# Refining an antibody against a Desulfovibrionaceae nucleotidyltransferase family protein

The target, possibly one domain of the full protein: MINDGIAERHKKTLFKILADCPKVKQVILFGSRAMGSYTTQSDIDIALVGDELTLTDQTKILDAIEQTNIPQKVDIVLCRTISSDELLNHIEEFGVEWDVFVGVRG

The starting antibody Fv: VH: QVQLVESGGNVVQPGRSLRLSCTASGFEFKYYAMHWVRQAPDKGLEWVAIIKFLGDRKFYADSVKGRFTISRDNSKDTLYLQMNSLRAEDTAVYYCAKTGRLGEYGGAITVWGQGTTVTVSS VL: DIQMTQSPSTLSASVGDRVTITCRASQSISNFLAWYQQKPGKAPKLLIYKASSLQSGVPSRFSGSGSGTEFTLTISGLQPDDFATYYCQQVLGSRTFGQGTKVEIK

Predicted starting complex, target first:
């Protein structure tokens, strides 16, 4: 897989925030960083899978990310709220599932 | 262990319908795209259909569009293929197939069932 | 649909030979290519994913290379267990297979 260009310390911070939400079942990196076409300034585009996720959950996750020192803009989308077939296809074809829950389960 | 077990293959006349099932075990079925792939006697592999897991979107080979419907029941961990208006050229072994985790395998099929045989003849 | 042209259709070889099978896509598929091995009466099994990554449990004598439109599967030091039919598959969009290459005992 092509390197996503995200500093390891920032990735660990994102993993911790996302794992703290029990409604999150999968975390999928998509967009330029998943495809390897990113720049250092590219957004970090993350899709969350979970049937029970709400916009309130999304807001809480974004607020937690805002408190970090991650320099890139982090965009969070909930898969269940996406109506665009093109976006869903992009996420499923080019997305990279992150191992957010490894080590959290033991 | 990951297992896919197909059933429903039979001998039928042209124009009839048949429904194939594939029972999955050993993984979280609803988080994976699933395929049907067929192989006519002494022929190569032909991809038939995919059902994706984000939004259960469905795509078909041109040879089966309008006649076949792929579907899934995530509460039963079961994949289906409804085959209508069957033709002699649909005669094949039909395999149920699973993709791997997103990004890890690039969309490749990581697990295959053993197949179920459909014969369409007069 | 992306057409996959595989060659040769049949190949005769002896134990110990180096065997090369080629696959050409009608348009660029980046590294979205898989190779499968199939023995008579059995389901296929995955050998290579992402054009060059070896699936777990597959012997290191198998290797894949290529990107874009041209891909190769190489078997270095053919063994009796390798007499089988091999298929490439593009895994971008329509998921088309090559027509297969049967590797037979000379």
């Amino acid at each position: 897989m092509i390197n996503d260009g995200i500093a390891e310390r920032h990735k660990k911070t994102l993993f911790k925030i996302l794992a703290d939400c029990p409604k999150v079942k999968q975390v999928i990196l998509f967009g330029s960083r998943a495809m390897g076409s990113y720049t250092t300034q590219s957004d970090i585009d993350i899709a969350l899978v979970g049937d029970e996720l709400t916009l309130t959950d999304q807001t809480k996750i974004l607020d937690a990310i805002e408190q970090t020192n991650i320099p890139q803009k982090v965009d969070i989308v909930l898969c269940r709220t996406i109506s665009s077939d093109e976006l869903l296809n992009h996420i499923e074809e080019f997305g990279v599932e992150w191992d957010v829950f490894v080590g959290v389960r033991g | 262990q990951v297992q896919l077990v197909e059933s429903g293959g039979n001998v039928v006349q042209p124009g009839r319908s048949l429904r194939l099932s594939c029972t999955a075990s050993g993984f979280e079925f609803k988080y994976y795209a699933m395929h049907w792939v067929r192989q006519a006697p002494d022929k190569g592999l032909e991809w038939v259909a995919i059902i994706k897991f984000l939004g259960d979107r469905k795509f078909y080979a041109d040879s089966v569009k309008g006649r076949f419907t792929i579907s899934r029941d995530n509460s039963k961990d079961t994949l289906y293929l409804q085959m209508n208006s069957l033709r002699a050229e649909d005669t094949a072994v039909y395999y149920c197939a699973k993709t791997g985790r997103l990004g890890e395998y690039g969309g490749a099929i990581t697990v295959w069932g053993q197949g179920t045989t459909v014969t369409v003849s007069s | 649909d992306i057409q996959m042209t595989q060659s040769p259709s049949t190949l005769s070889a002896s134990v110990g030979d180096r065997v090369t099978i080629t696959c050409r896509a009608s348009q660029s598929i980046s590294n979205f290519l898989a190779w499968y091995q199939q023995k008579p009466g059995k389901a296929p099994k995955l050998l290579i994913y992402k054009a060059s990554s070896l699936q777990s449990g597959v012997p290191s004598r198998f290797s894949g290379s290529g990107s874009g439109t041209e891909f190769t599967l190489t078997i270095s030091g053919l063994q009796p267990d390798d007499f089988a039919t091999y298929y490439c598959q593009q895994v971008l969009g329509s998921r088309t297979f090559g027509q297969g290459t049967k590797v037979e005992i000379k």

Antibody residues are marked HC (heavy chain) or LC (light chain), and unmarked residues belong to the target. Numbering is sequential along each chain. Nothing was measured here: all structures and changes in binding came from computation.

The site combined an acidic helix, bearing E92, E93 and F94, with neighbouring strands and loops. In the starting model, HC K52, HC R57 and LC R95 paired with the helix glutamates, while LC F32 and LC L92 rested against F94. In CDR-H3, HC R101 formed salt bridges with E97 and D99, and HC L102 lay against I28.

## 1. LC F32->S

Predicted affinity fell sharply with this substitution. The CDR-L1 phenylalanine had leaned on the target's F94, and the serine mutant could not be placed on the target with confidence. A small polar side chain probably could not replace that aromatic surface.

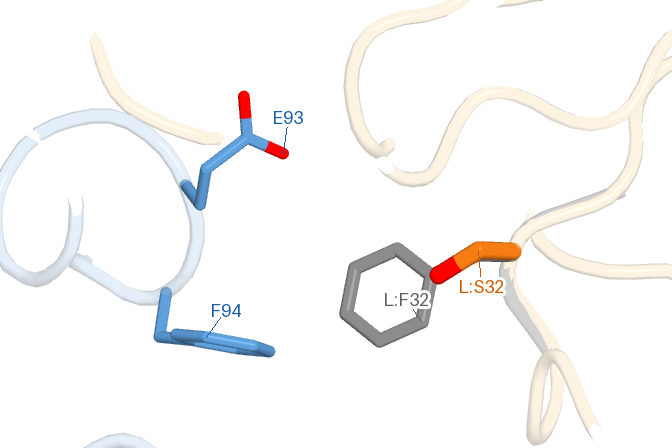
LC F32->S near E93 and F94, with the mutant laid onto the earlier pose, the old side chain gray, the new one orange and target residues blue. The close-ups each come from a single predicted structure, whose polar contacts are dashed; a bond that most other predictions lack is treated as absent in the text.

## 2. HC G55->Q / LC V91->T

This mutant outperformed the start in silico and became the best design so far. In CDR-H2, where glycine had made no stable contact, glutamine hydrogen-bonded to the backbone of C79 and I82 and lay along L88. LC V91 had only grazed E93, and threonine made no lasting contact. The glutamine's reach offered the likelier explanation, although the substitutions were not separated here.

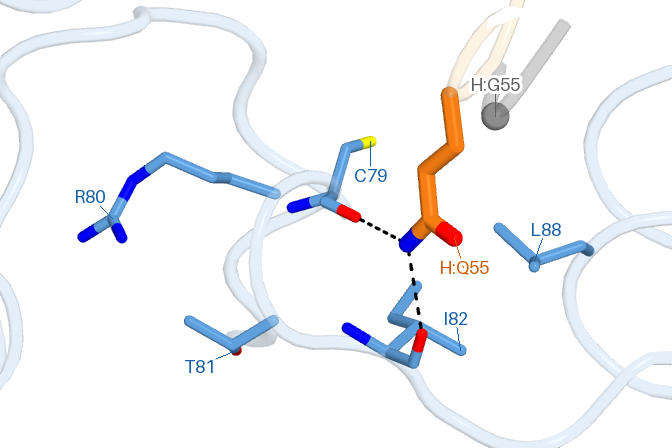
HC G55->Q beside C79, R80, T81, I82 and L88.

## 3. HC R57->L / HC L102->F

The pair came out behind in the prediction. Leucine at HC 57 touched D85 and N89 but gave up arginine's salt bridges to D85 and E92. Phenylalanine at HC 102 kept the contacts with I28 and E97 and added E92. Lost charge pairing or awkward bulk could have been responsible.

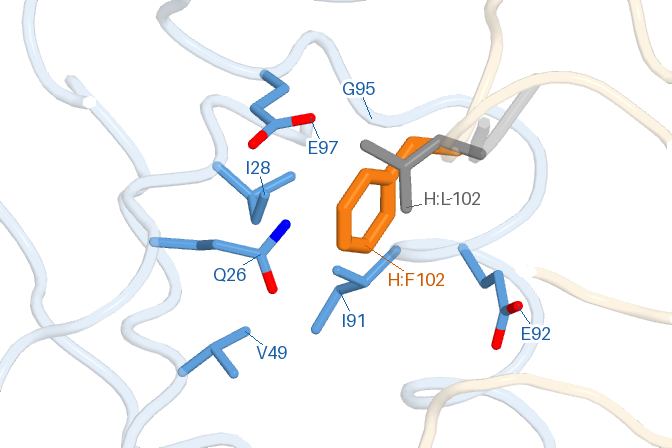
HC L102->F among Q26, I28, V49, I91, E92, G95 and E97.

## 4. HC Y31->D / HC L102->K

Predicted affinity dropped steeply, and no reliable pose emerged. HC Y31 in CDR-H1 had rested on Q26, and HC L102 on I28 and E97. Both substitutions put charge where an uncharged side chain had met the target, and burying either may have been costly.

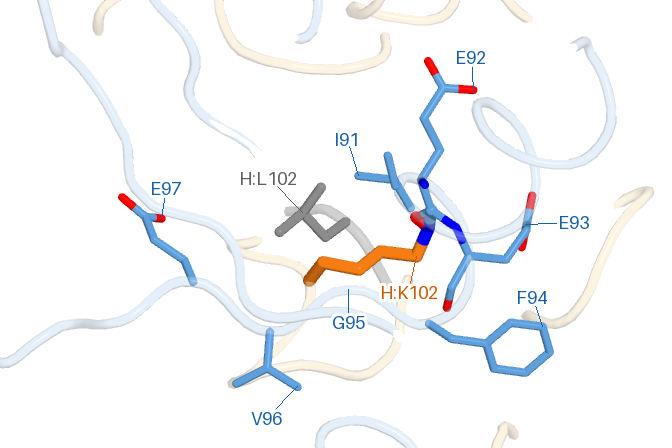
HC L102->K beside the target stretch from I91 to E97.

## 5. HC R57->V

The prediction was essentially unchanged, and valine was not kept. It touched D85 and L88 without arginine's salt bridges or its hydrogen bond to N89. Meanwhile, HC K30 paired with D51 and HC K52 with E93, perhaps compensating. The arginine thus seemed dispensable, hinting that mutant 3 had suffered from something other than its lost charge.

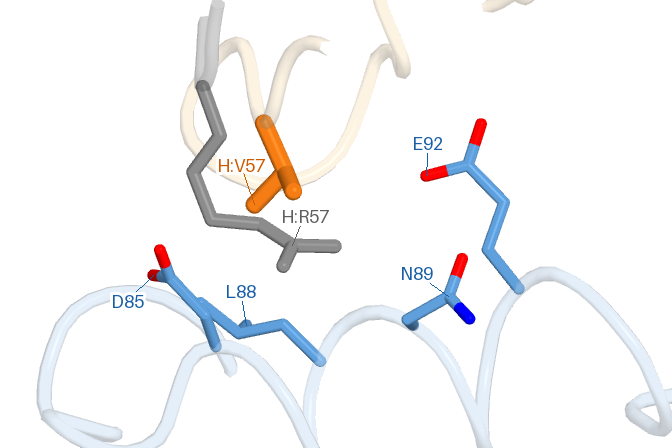
HC R57->V near D85, L88, N89 and E92.

## 6. HC F53->W / HC L102->T

This mutant underperformed badly in silico. Tryptophan in CDR-H2 reached I28 and V49, but the backbone hydrogen bond from HC 53 to E92 disappeared. Threonine at HC 102 left I28 and E97 for E92 and G95. The larger ring may have displaced its loop, or threonine may have been too short and polar to stand in for leucine.

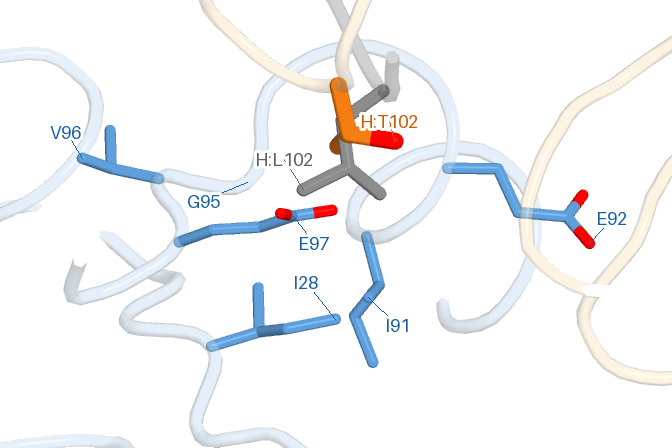
HC L102->T with I28, I91, E92, G95, V96 and E97.

## 7. HC R57->F / HC R101->M

These substitutions left the mutant far behind in the prediction, with no trustworthy pose. They removed the arginines that had paired with D85 and E92 on one side and E97 on the other. Since HC 57 had tolerated valine, suspicion fell on the lost charge at HC 101, though phenylalanine's bulk could also have hurt.

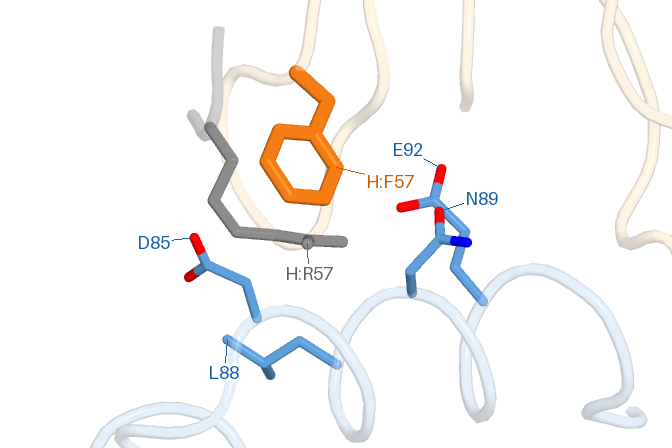
HC R57->F near D85, L88, N89 and E92.

## 8. HC G107->N

Predicted affinity rose, making this the best design so far. The CDR-H3 glycine had no consistent partner, whereas asparagine hydrogen-bonded to both the backbone and side chain of E93. A short amide can donate hydrogen bonds without adding charge, which probably suited this spot. The salt bridge from HC K52 to E93 also returned, while that from HC R57 to D85 lapsed.

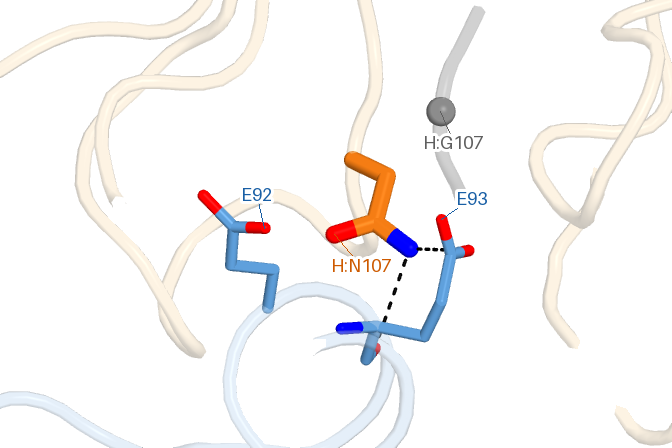
HC G107->N next to E92 and E93.

## 9. HC R101->K / LC T91->V

This mutant drew level in silico and was set aside. Lysine kept the contact with E97 and the salt bridge to D99, but lost arginine's salt bridge and backbone hydrogen bond to E97. The restored LC valine brushed E93, as its threonine predecessor had. Retaining a positive charge at HC 101 may have been enough.

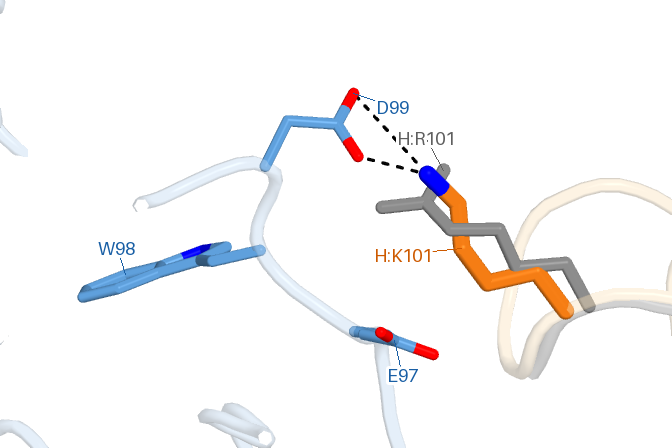
HC R101->K beside E97, W98 and D99.

## 10. HC Y105->F

Removing this CDR-H3 hydroxyl lowered predicted affinity. Neither ring made a lasting contact with the target, so the contacts did not explain the loss. The hydroxyl might have helped hold the loop in shape.

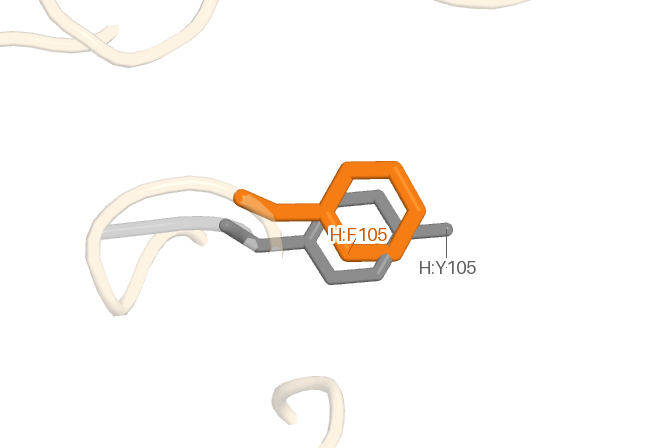
HC Y105->F, with no target residue close enough to draw.

## 11. HC K58->T

Predicted affinity held steady, and lysine was retained. Neither residue at this CDR-H2 position engaged the target, which probably explained why losing the charge mattered little.

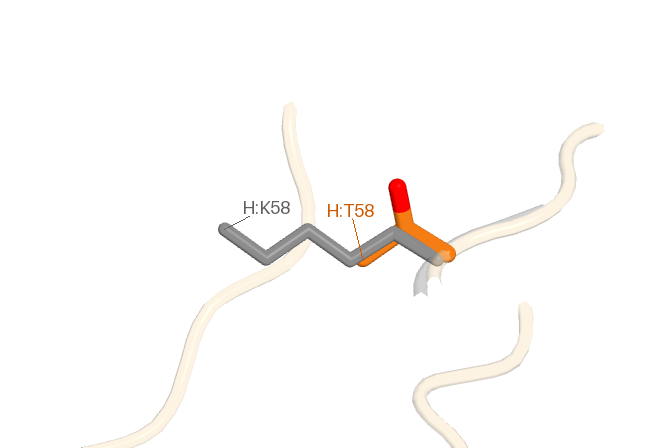
HC K58->T, with no target residue within drawing range.

## 12. HC R101->Q / HC L102->F

The mutant came out well behind in the prediction. Glutamine hydrogen-bonded to Q26 in place of arginine's pairing with E97 and D99. Phenylalanine still touched I28 and E92, but the backbone hydrogen bond from HC 102 to E97 was gone. Together, the substitutions apparently loosened CDR-H3's hold on this strand.

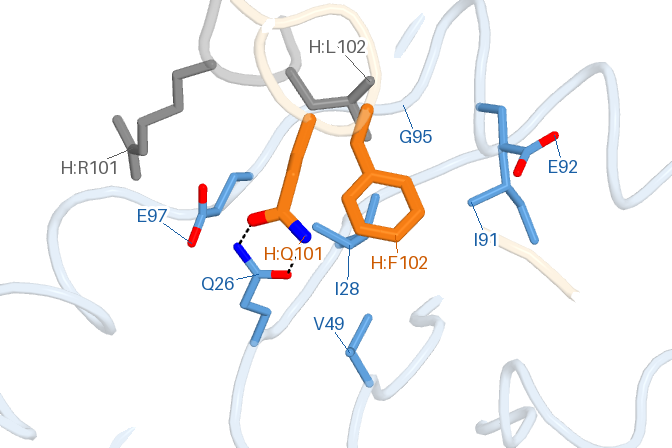
HC R101->Q / HC L102->F among Q26, I28, V49, I91, E92, G95 and E97.

## 13. HC K52->Y / HC G103->Y

A large fall in predicted affinity followed. Tyrosine at HC 52 traded lysine's salt bridge to E93 for a hydrogen bond. Tyrosine at HC 103 kept the backbone bond to G95 and added contacts with I2, E93 and F94. However, the salt bridges from HC K30 to D51 and HC R57 to E92 vanished, suggesting that the added bulk had shifted the interface.

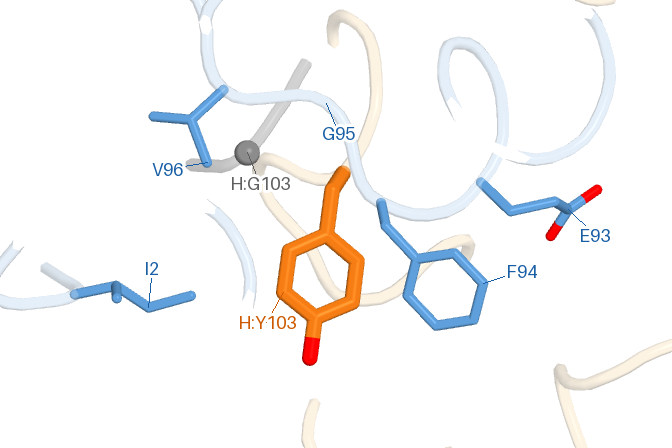
HC G103->Y near I2, E93, F94, G95 and V96.

## 14. HC L102->I / LC F32->H

This conservative pair underperformed in silico. Isoleucine preserved leucine's contacts and histidine still met F94, although HC R101 lost its salt bridge to D99. Isoleucine's branching near the backbone, or histidine's more polar ring, may have made for a poorer fit against the same partners.

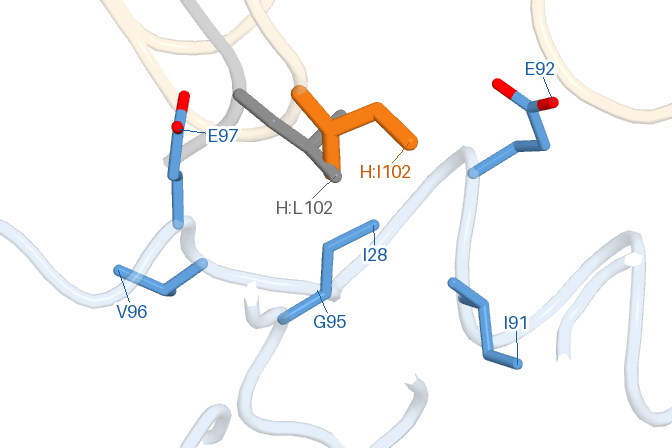
HC L102->I with I28, I91, E92, G95, V96 and E97.

## 15. HC R101->Y / LC G93->K

Predicted affinity fell a long way. Tyrosine lay against E97 but could form no salt bridges, and HC L102 lost its backbone bond to that residue. In CDR-L3, glycine had skimmed E93, and lysine found no stable partner. Every mutant lacking a positive charge at HC 101 had fared very poorly, though each carried another substitution.

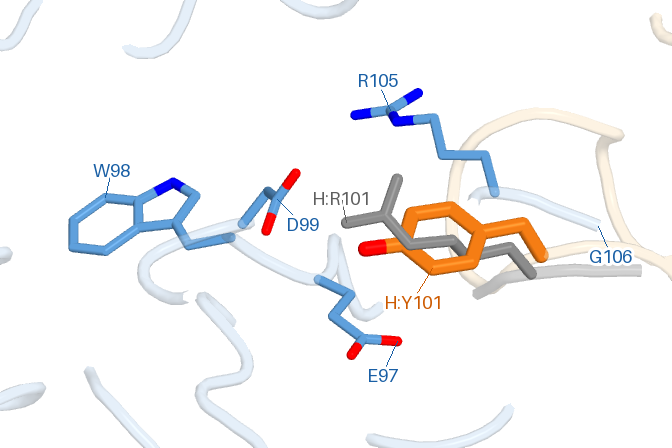
HC R101->Y near E97, W98, D99, R105 and G106.

## 16. HC F53->Y / HC T99->Q

The pair came out ahead in the prediction and was carried forward as the best design so far. Phenylalanine had touched I28 and bonded to E92 through its backbone, whereas tyrosine lay against Q26 and hydrogen-bonded to it. HC K52 gained a salt bridge to E92, while HC N107 lost its bond to the E93 side chain. Neither residue at HC 99 held a target contact. The new hydroxyl plausibly helped, but an indirect effect of glutamine on CDR-H3 remained possible.

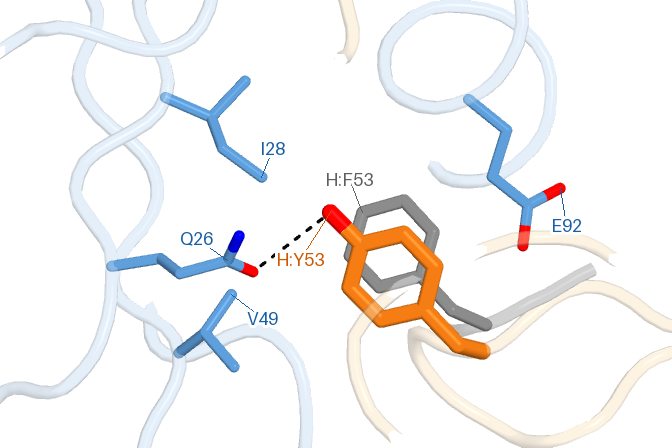
HC F53->Y beside Q26, I28, V49 and E92.

## 17. HC L102->V

With valine, predicted affinity fell. The backbone bond from HC 102 to E97 survived, but the shorter side chain touched G95 instead of I28, and HC R101 lost its bond to the E97 backbone. This lone substitution, together with the earlier isoleucine and phenylalanine mutants, suggested that leucine's particular shape mattered beyond its hydrophobicity.

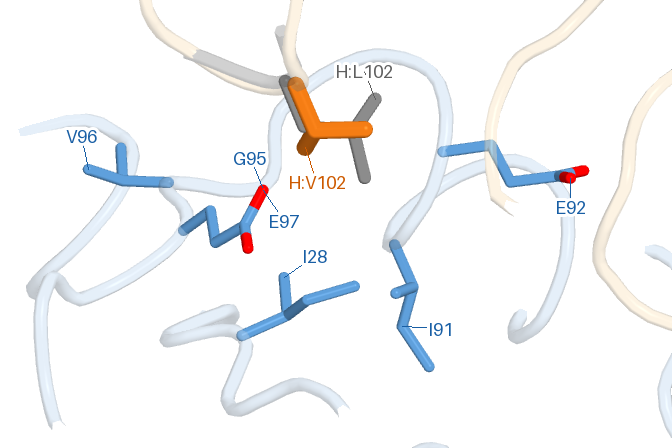
HC L102->V with I28, I91, E92, G95, V96 and E97.

## 18. HC K52->N / LC G93->A

This mutant trailed the best design so far in silico. Asparagine hydrogen-bonded to E92 but could not reproduce lysine's salt bridges to E92 and E93. Alanine lost the backbone hydrogen bond that LC G93 had made to E93, and LC R95 also let go of that glutamate. Either substitution could have disturbed the network around the acidic helix.

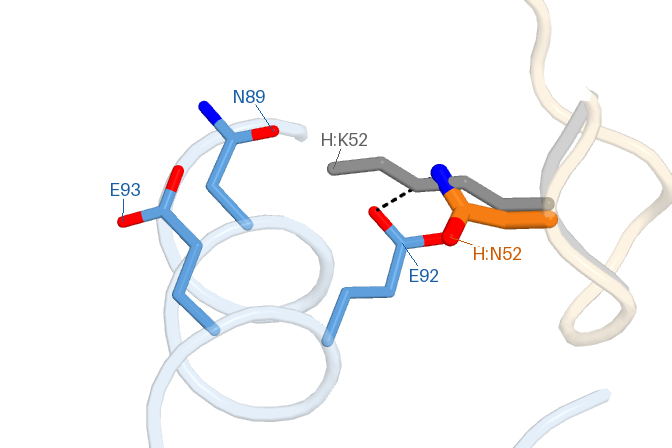
HC K52->N near N89, E92 and E93.

## The final design and the target's preferences

Mutant 16 was the best overall, far ahead of the start in the prediction and with a confidently modelled interface. It carried HC F53->Y / HC G55->Q / HC T99->Q / HC G107->N / LC V91->T.

Its sequence: VH: QVQLVESGGNVVQPGRSLRLSCTASGFEFKYYAMHWVRQAPDKGLEWVAIIKYLQDRKFYADSVKGRFTISRDNSKDTLYLQMNSLRAEDTAVYYCAKQGRLGEYGNAITVWGQGTTVTVSS VL: DIQMTQSPSTLSASVGDRVTITCRASQSISNFLAWYQQKPGKAPKLLIYKASSLQSGVPSRFSGSGSGTEFTLTISGLQPDDFATYYCQQTLGSRTFGQGTKVEIK

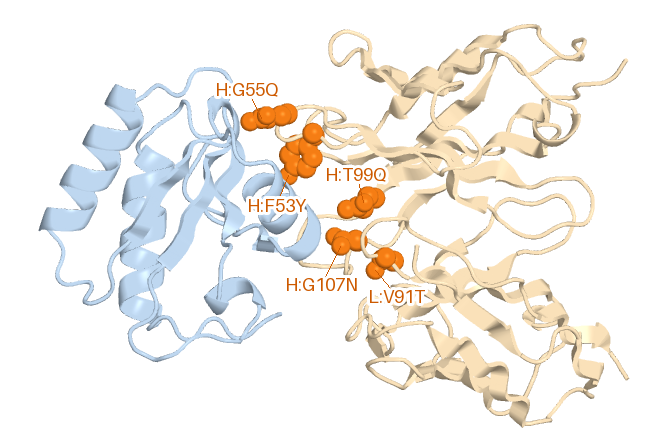
The final complex, with the target pale blue, the antibody pale orange and side chains that differ from the start as orange spheres.

The predictions favored positive charge facing the acidic patches: arginine or lysine at HC 101 for E97 and D99, and lysine at HC 52, alongside LC R95, for the E92 and E93 patch. For nonpolar contact, they favored leucine at HC 102 against I28 and phenylalanine at LC 32 against F94.

Predicted gains came with new neutral hydrogen-bonding side chains: HC N107 at E93, HC Q55 at the backbone from C79 to I82, and HC Y53 at Q26. Only the asparagine was tested alone.

HC 57 tolerated valine and HC 58 threonine. The predictions argued against shrinking LC F32 to serine or removing the HC Y105 hydroxyl and, largely from paired substitutions, against neutralizing HC 52 or HC 101, replacing HC L102, or giving side chains to HC G103 and LC G93.